# Fitting a nanobody to a Bifidobacterium nucleotidyltransferase

One aspartate, set on a strand of the target, met all three binding loops (CDRs) of the starting nanobody. It belongs to a nucleotidyltransferase family protein from Bifidobacterium, in a site that mixes charged and hydrophobic side chains. All structures and outcomes here were computed rather than measured.

Target sequence: MTRMMSVSEHVKTADDAPSMAAEHRAEQADLTPGRIASVARPIALRNRVSELYLFGSMARGEGKADSDIDFIYQFAPDANPQIDLIALRDELEHAFGRSVDLVRKTYVTDSQHDRLRELQRVLFANSITSKPMFRIV

Starting nanobody: EVQLVESGGGLVQAGGSLGLSCSASGLTISTHKMGWYRQAPGKQREFVARIYYDGSTSYADTVKGRFTISRDNAKNTVYLQMNSLKPEDTAVYYCSSRYFGGGRYWGQGTLVTVSS

Co-folded model of the target and the binder:
């Protein structure tokens, strides 16, 4: 057990507590799924979210500084969806400094009665289930 | 082919008002998140205003209370009403659209110049 002998094991750049400016720069230029999850998880929990998933370009590691951040969400049963969705979206957008899209989990999972809306839903669901998705909550 | 065409830009004096339009073709704006962004000379493009699928809106802090985004789904057009304009609002204004999880489309932009 050589806890202090390795230089590589001693160097911890990712665990440094960066300044607020460094954190802001990282959020705008180099957001990884792990950093997105660490920021989004407490926001989701205080806004009564029971499930939250990252998908889209940020989940695939293809995000740019101006890329949207795409989430699938499900509220806990005690939520007020109309009010809580606006609050959730606003808090996430302020935290990341960019546009956030929130897709209800039931839109992905539940059939629509209208044929054109059902086709659109199926094409969307297929486009995301074949690609990386990260569960945050 | 998706096209977003901005119009309504021009020269306006500080304190004045100007309305921008974004006419969309090749997509239905009611199923897209629509937005306005701007880029001043030498600066990065920045968010101005957004209208979501459900009609709710979001604004940059620098424009809250002065700018209003709206849409007319029948005309497939998004608007930006800009009041109490300041010289720092001088920029090229871009319309943007996105279907969630999909790609983002941009217009060609319309120049707004606010003189003191």

Numbering runs sequentially along each chain, without an antibody scheme. That aspartate, the target's Asp101, touched the binder's Lys33, Tyr53 and Arg98. Each trial changed the best design so far, called the incumbent.

## Trial 1: F100P

The binder's Phe100, in CDR3, rested against the target's Val103, Tyr107 and Phe124. When F100P was introduced, the predicted complex was about as tight, and the incumbent stayed. Proline traded Tyr107 for the target's Phe55, while the backbone of binder Gly101 gained a hydrogen bond to target Asp70. Gains and losses may have cancelled.

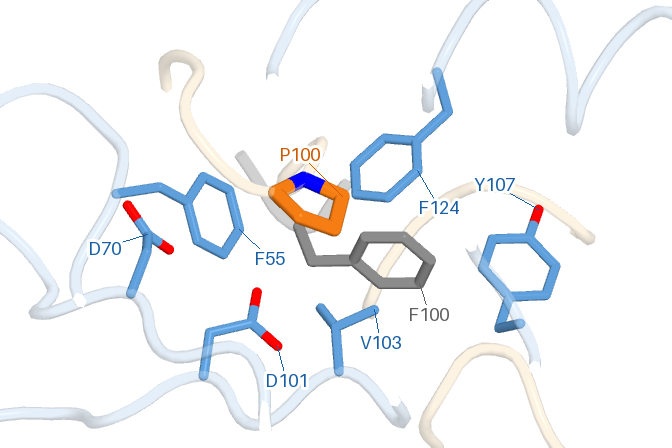
F100P, with the old side chain gray, the new one orange, and target residues including Phe55, Val103 and Phe124 blue. Here and below, any dashes link polar atoms that lie close in one sampled model; the text follows the consensus of the predictions, so the two can differ.

## Trial 2: R98G

Arg98, in the binder's CDR3, formed salt bridges with the target's Asp68, Asp70 and Asp101. The R98G variant was expected to bind more weakly than the incumbent. It could not be placed reliably on the target, probably because glycine offered this acidic cluster no positive charge.

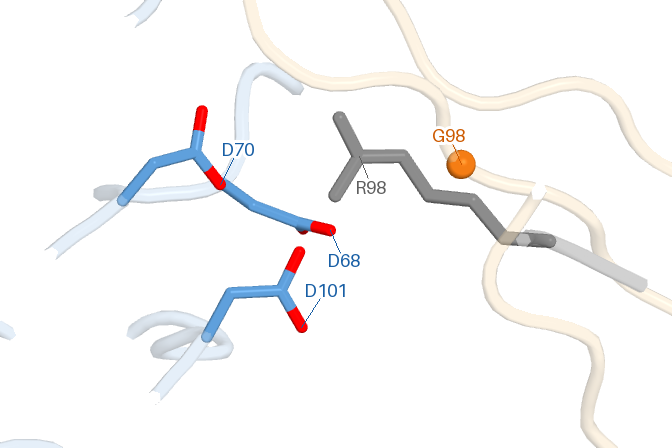
R98G beside the target's Asp68, Asp70 and Asp101.

## Trial 3: S56T

In CDR2, binder Ser56 hydrogen-bonded to target Arg89. Upon S56T, the complex was predicted to form about as readily, so serine remained. Threonine's hydroxyl preserved the bond, and an added contact with target Ile86 brought no evident benefit.

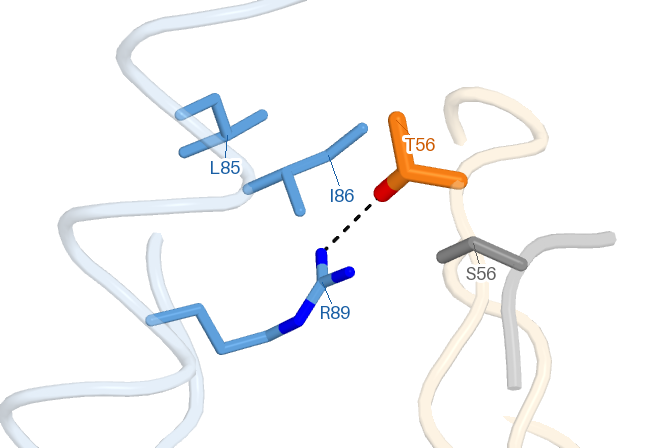
S56T beside the target's Leu85, Ile86 and Arg89.

## Trial 4: G102E

The binder's Gly102, in CDR3, had no lasting contact with the target. With G102E, the binder outperformed the incumbent in the predictions and replaced it. Glutamate found no steady partner either, but the backbone of neighbouring Gly101 gained a hydrogen bond to target Asp70. Replacing a flexible glycine may have settled the loop, although the same bond had appeared in trial 1 without a net gain.

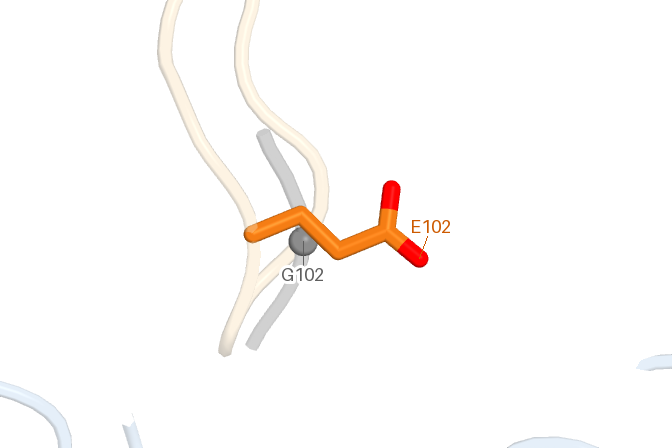
G102E, with no target residue near enough to draw.

## Trial 5: Y99R

The binder's Tyr99, in CDR3, now only grazed the target's Tyr107, Gln120 and Phe124. When Y99R was introduced, the modelled complex was weaker. No dependable binding arrangement emerged, so the cause is uncertain, but a charged side chain may suit this largely aromatic patch poorly.

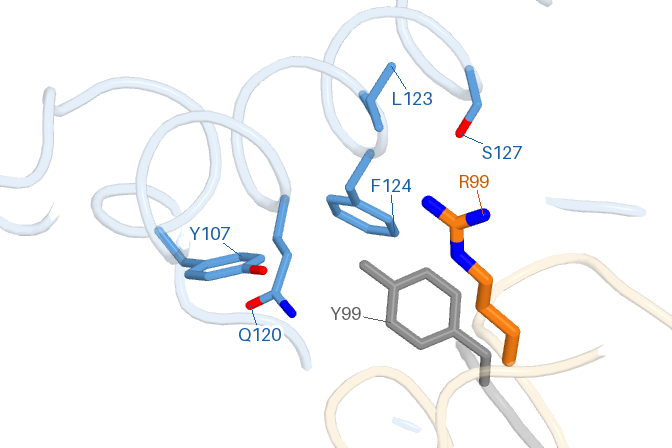
Y99R near target residues including Tyr107, Gln120 and Phe124.

## Trial 6: S56T

With Glu102 in place, the binder's Ser56 still hydrogen-bonded to target Arg89. The S56T variant was expected to bind on par with the incumbent and was not kept. Threonine made the same bond, suggesting that either small hydroxyl side chain could serve.

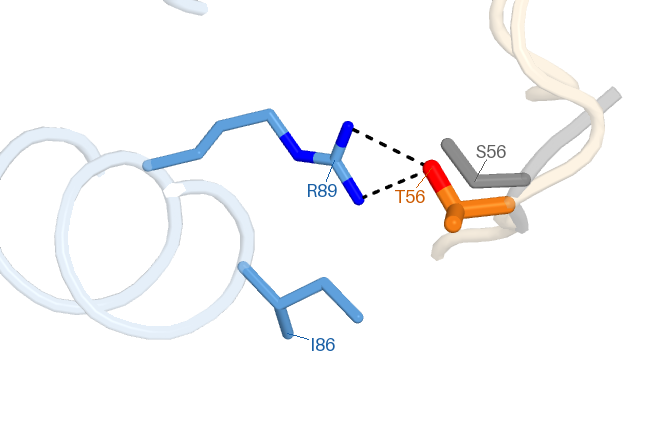
S56T beside the target's Ile86 and Arg89.

## Trial 7: Y52R, S58D and F100M

In the binder's CDR2, Tyr52 lay against target Arg89 and hydrogen-bonded to Glu93, which binder Ser58 brushed. Phe100 touched the target's Asp101, Val103, Tyr107 and Phe124. Upon Y52R, S58D and F100M, the complex was predicted to form less readily.

Arg52 put a positive charge against Arg89, Asp58 only skimmed that arginine, and Met100 met the target's Phe55 and Phe124. The binder shifted, gaining contacts such as a salt bridge from Glu102 to target Arg60 but losing others, including Ser56's hydrogen bond. Repulsion between the arginines is a plausible cause, though no change was isolated.

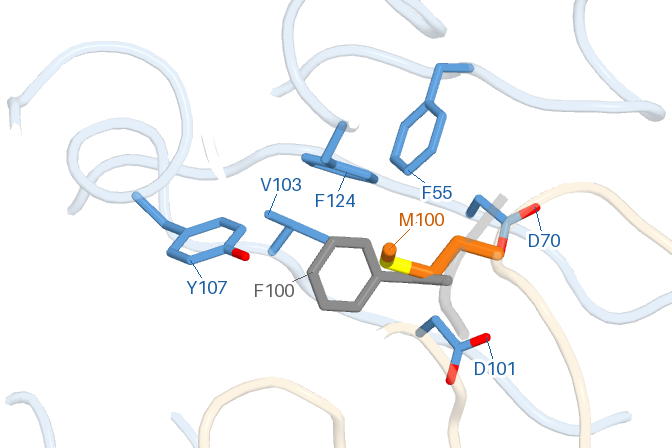
F100M among target residues including Phe55, Val103, Tyr107 and Phe124.

## Trial 8: Y99F

Binder Tyr99 lightly touched the target's Tyr107, Gln120 and Phe124. With Y99F, which removed only its hydroxyl, the binder was predicted to underperform the incumbent. The ring settled against Phe124. The hydroxyl may have mattered: Tyr99 had hydrogen-bonded to Tyr107 in the starting design, although that bond was not evident in the incumbent.

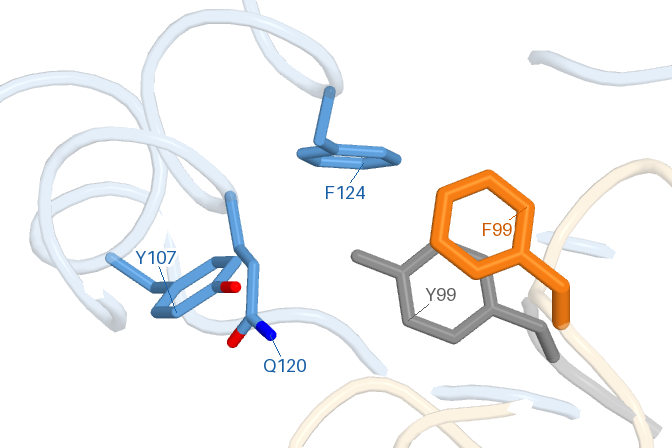
Y99F beside the target's Tyr107, Gln120 and Phe124.

## Trial 9: S56E

The binder's Ser56 offered a hydrogen bond to the positively charged target Arg89. When S56E was introduced, the computed complex was weaker. Glutamate paired instead with the target's Arg104, and the binder moved, losing the hydrogen bonds from its Arg50 to target Ser99 and its Tyr52 to target Glu93. The new salt bridge apparently did not repay that disruption.

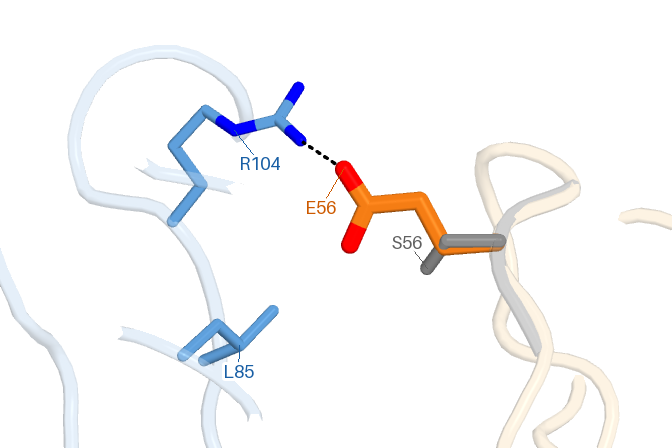
S56E near the target's Leu85 and Arg104, with the old binder laid onto the new pose.

## Trial 10: T31Q, R50Q and Y53R

Binder Thr31, in CDR1, leaned on target Gln120. In CDR2, Arg50 formed a salt bridge with target Glu93 and a hydrogen bond with Ser99, while Tyr53 hydrogen-bonded to target Asp101. The variant with T31Q, R50Q and Y53R was expected to bind more strongly, and it became the incumbent.

Gln50 kept the bond to Ser99 without the salt bridge, Gln31 scarcely reached Gln120, and Arg53 had no stable partner. These thinner contacts do not explain the gain, and no single change can take the credit.

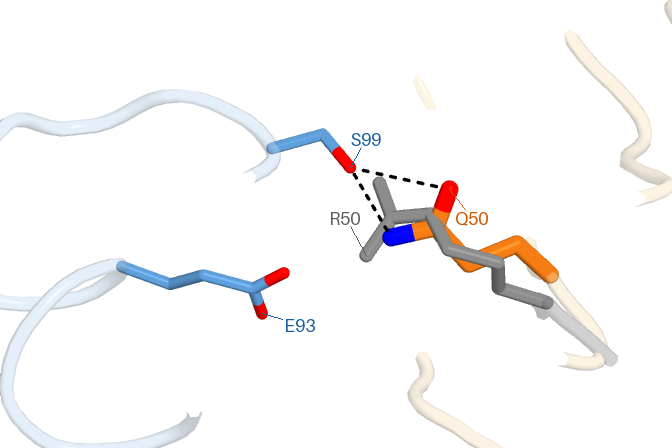
R50Q beside the target's Glu93 and Ser99.

## Trial 11: S56D, T57Y and F100I

Target Arg89 was hydrogen-bonded to binder Ser56 and brushed by its neighbour Thr57. Binder Phe100 still lay on the target's Asp101, Val103, Tyr107 and Phe124. Upon S56D, T57Y and F100I, the modelled complex formed less readily.

The binder repositioned, and its Asp56 and Asp54 formed salt bridges with Arg89. Tyr57 held no lasting contact, while Ile100 left Tyr107 and added the target's Phe55, Asp70 and Leu102. Both acidic replacements at position 56 had now accompanied a shift and a poorer prediction, though here the other changes could be responsible.

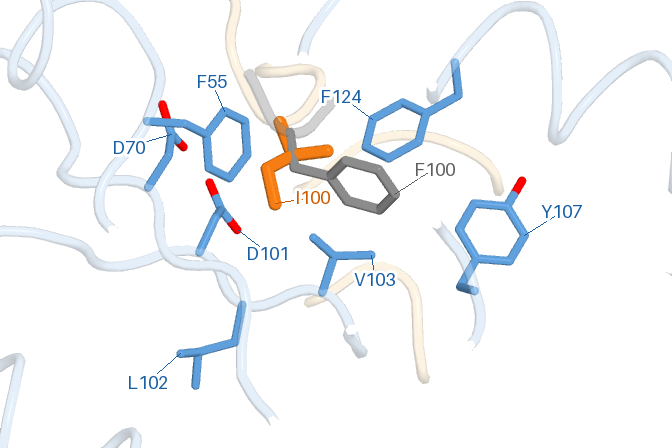
F100I among target residues including Phe55, Leu102, Val103 and Phe124.

## Trial 12: F100P

Binder Phe100 touched the target's Asp101, Val103, Tyr107 and Phe124, in a design now carrying the changes from trials 4 and 10. With F100P, the binder was computed to outperform the incumbent and took its place. It shifted so that proline met the target's Phe55, Asp101 and Val103. The same change had been neutral in trial 1, so the intervening changes probably allowed a fit that suited the smaller residue.

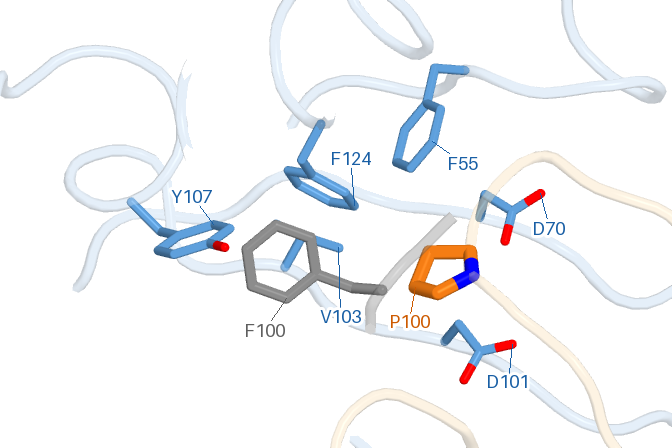
F100P among target residues including Phe55, Asp101 and Val103.

## Trial 13: S58K

Ser58, in the binder's CDR2, had no steady contact at this stage. When S58K was introduced, the predicted complex was tighter, and the change was kept. Lysine formed a salt bridge with target Glu93 as the binder shifted and its Tyr52 lost a hydrogen bond to target Arg89. Glu93 had lost its positive partner with R50Q, and supplying another likely helped.

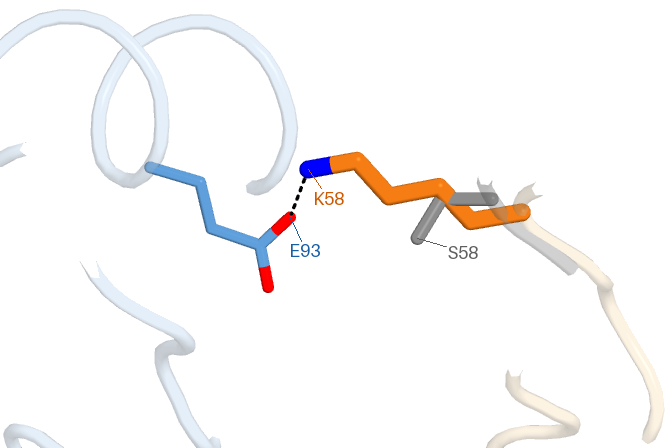
S58K beside the target's Glu93.

## Trial 14: D54L

Binder Asp54, in CDR2, made only glancing contact with the target's Leu85 and Arg89. The D54L variant was expected to bind about as well as the incumbent, which stayed. Leucine merely brushed Leu85, probably burying too little hydrophobic surface to matter.

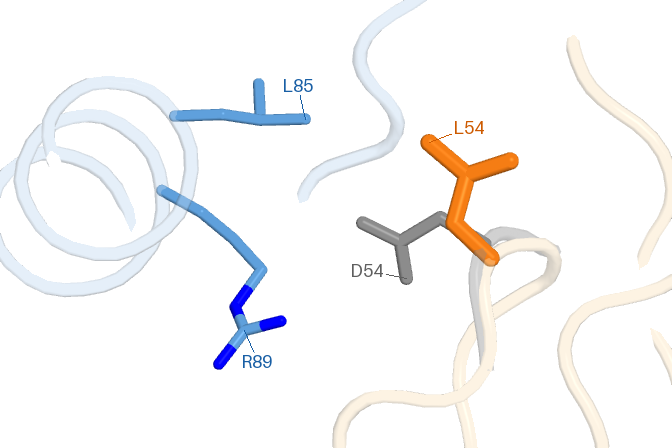
D54L near the target's Leu85 and Arg89.

## Trial 15: P100M

The binder's Pro100 now sat against the target's Asp101, Val103 and Phe124. Upon P100M, the complex was predicted to form about as readily, and proline was retained. Methionine kept those contacts and also reached target Tyr107. The patch seemed to accept different nonpolar shapes, with no special need for proline's rigidity.

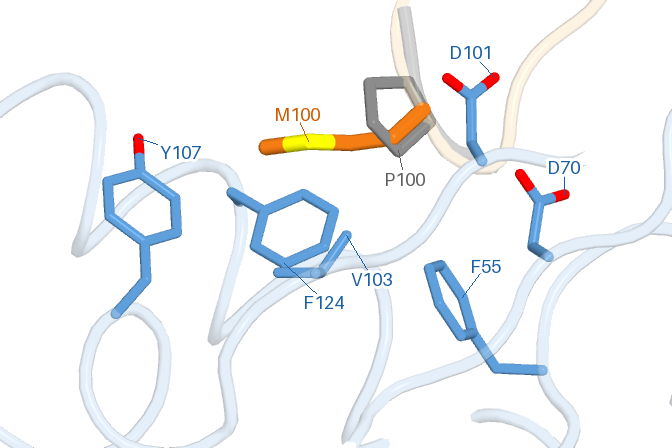
P100M among target residues including Val103, Tyr107 and Phe124.

## Trial 16: Y52T, D54H and K58N

Binder Tyr52 lay against target Arg89 and hydrogen-bonded to Glu93, the salt-bridge partner of binder Lys58. Asp54 skimmed the target's Leu85 and Arg89. With Y52T, D54H and K58N, the binder fell far below the incumbent in the predictions. It had no reliable position on the target. Removing both partners of Glu93 is a likely cause, but the individual effects cannot be separated.

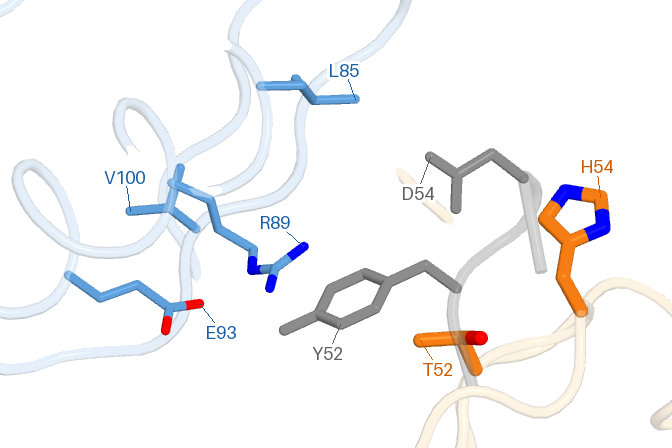
Y52T and D54H near the target's Leu85, Arg89, Glu93 and Val100.

## Trial 17: Y52D

The binder's Tyr52 spanned the target's Arg89 and Glu93. When Y52D was introduced alone, the modelled complex was far weaker. Aspartate made a salt bridge with Arg89 but sat close to the negatively charged target Asp101, against which binder Lys33 no longer packed. Losing the ring and its bond to Glu93, together with that repulsion, probably outweighed the new pairing.

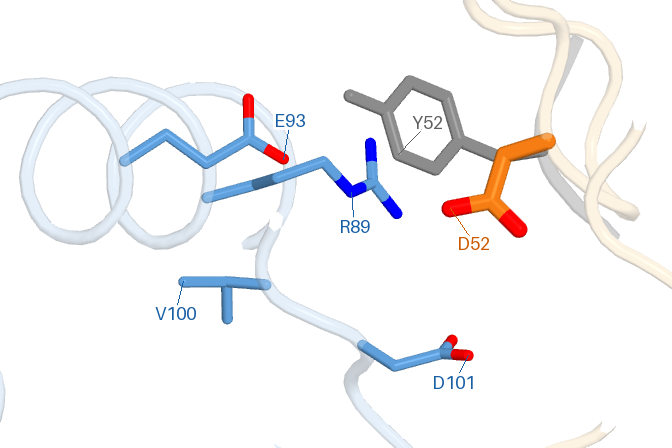
Y52D beside the target's Arg89, Glu93, Val100 and Asp101.

## What this target wants

The best design came from trial 13 and carried T31Q, R50Q, Y53R, S58K, F100P and G102E. It was predicted to bind far better than the start, with a confidently modelled interface.

Final nanobody: EVQLVESGGGLVQAGGSLGLSCSASGLTISQHKMGWYRQAPGKQREFVAQIYRDGSTKYADTVKGRFTISRDNAKNTVYLQMNSLKPEDTAVYYCSSRYPGEGRYWGQGTLVTVSS

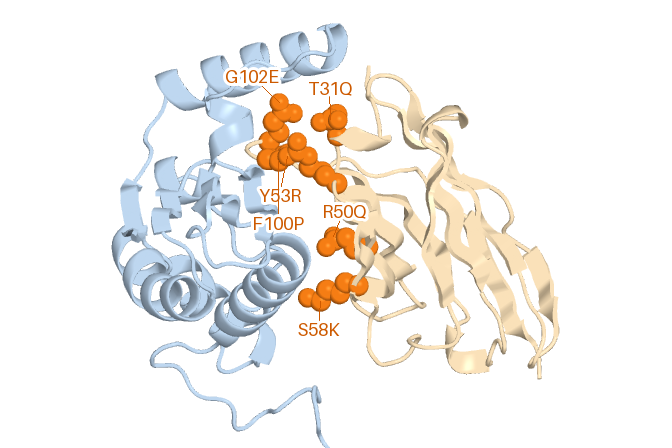
The whole final complex, with the target pale blue, the binder pale orange, and side chains that differ from the start as orange spheres.

The predictions favor positive charge facing the target's Asp68, Asp70 and Asp101. The binder's Lys33, Arg98 and Arg104 supplied it, though only Arg98 was tested. Along the target helix bearing Arg89 and Glu93, they favor tyrosine at binder position 52, serine or threonine at 56, and lysine at 58 alongside Gln50.

In the binder's CDR3, they favor tyrosine at 99, glutamate over glycine at 102, and a nonpolar residue at 100 facing the target's Val103 and Phe124. Proline and methionine served about equally there in the final design.

The changes they argue against are stripping Arg98's side chain, replacing Tyr99 even with phenylalanine, putting a charge at binder position 52, and putting an acid at 56. A new salt bridge was a poor trade when it cost Tyr52's hold on the target's Glu93.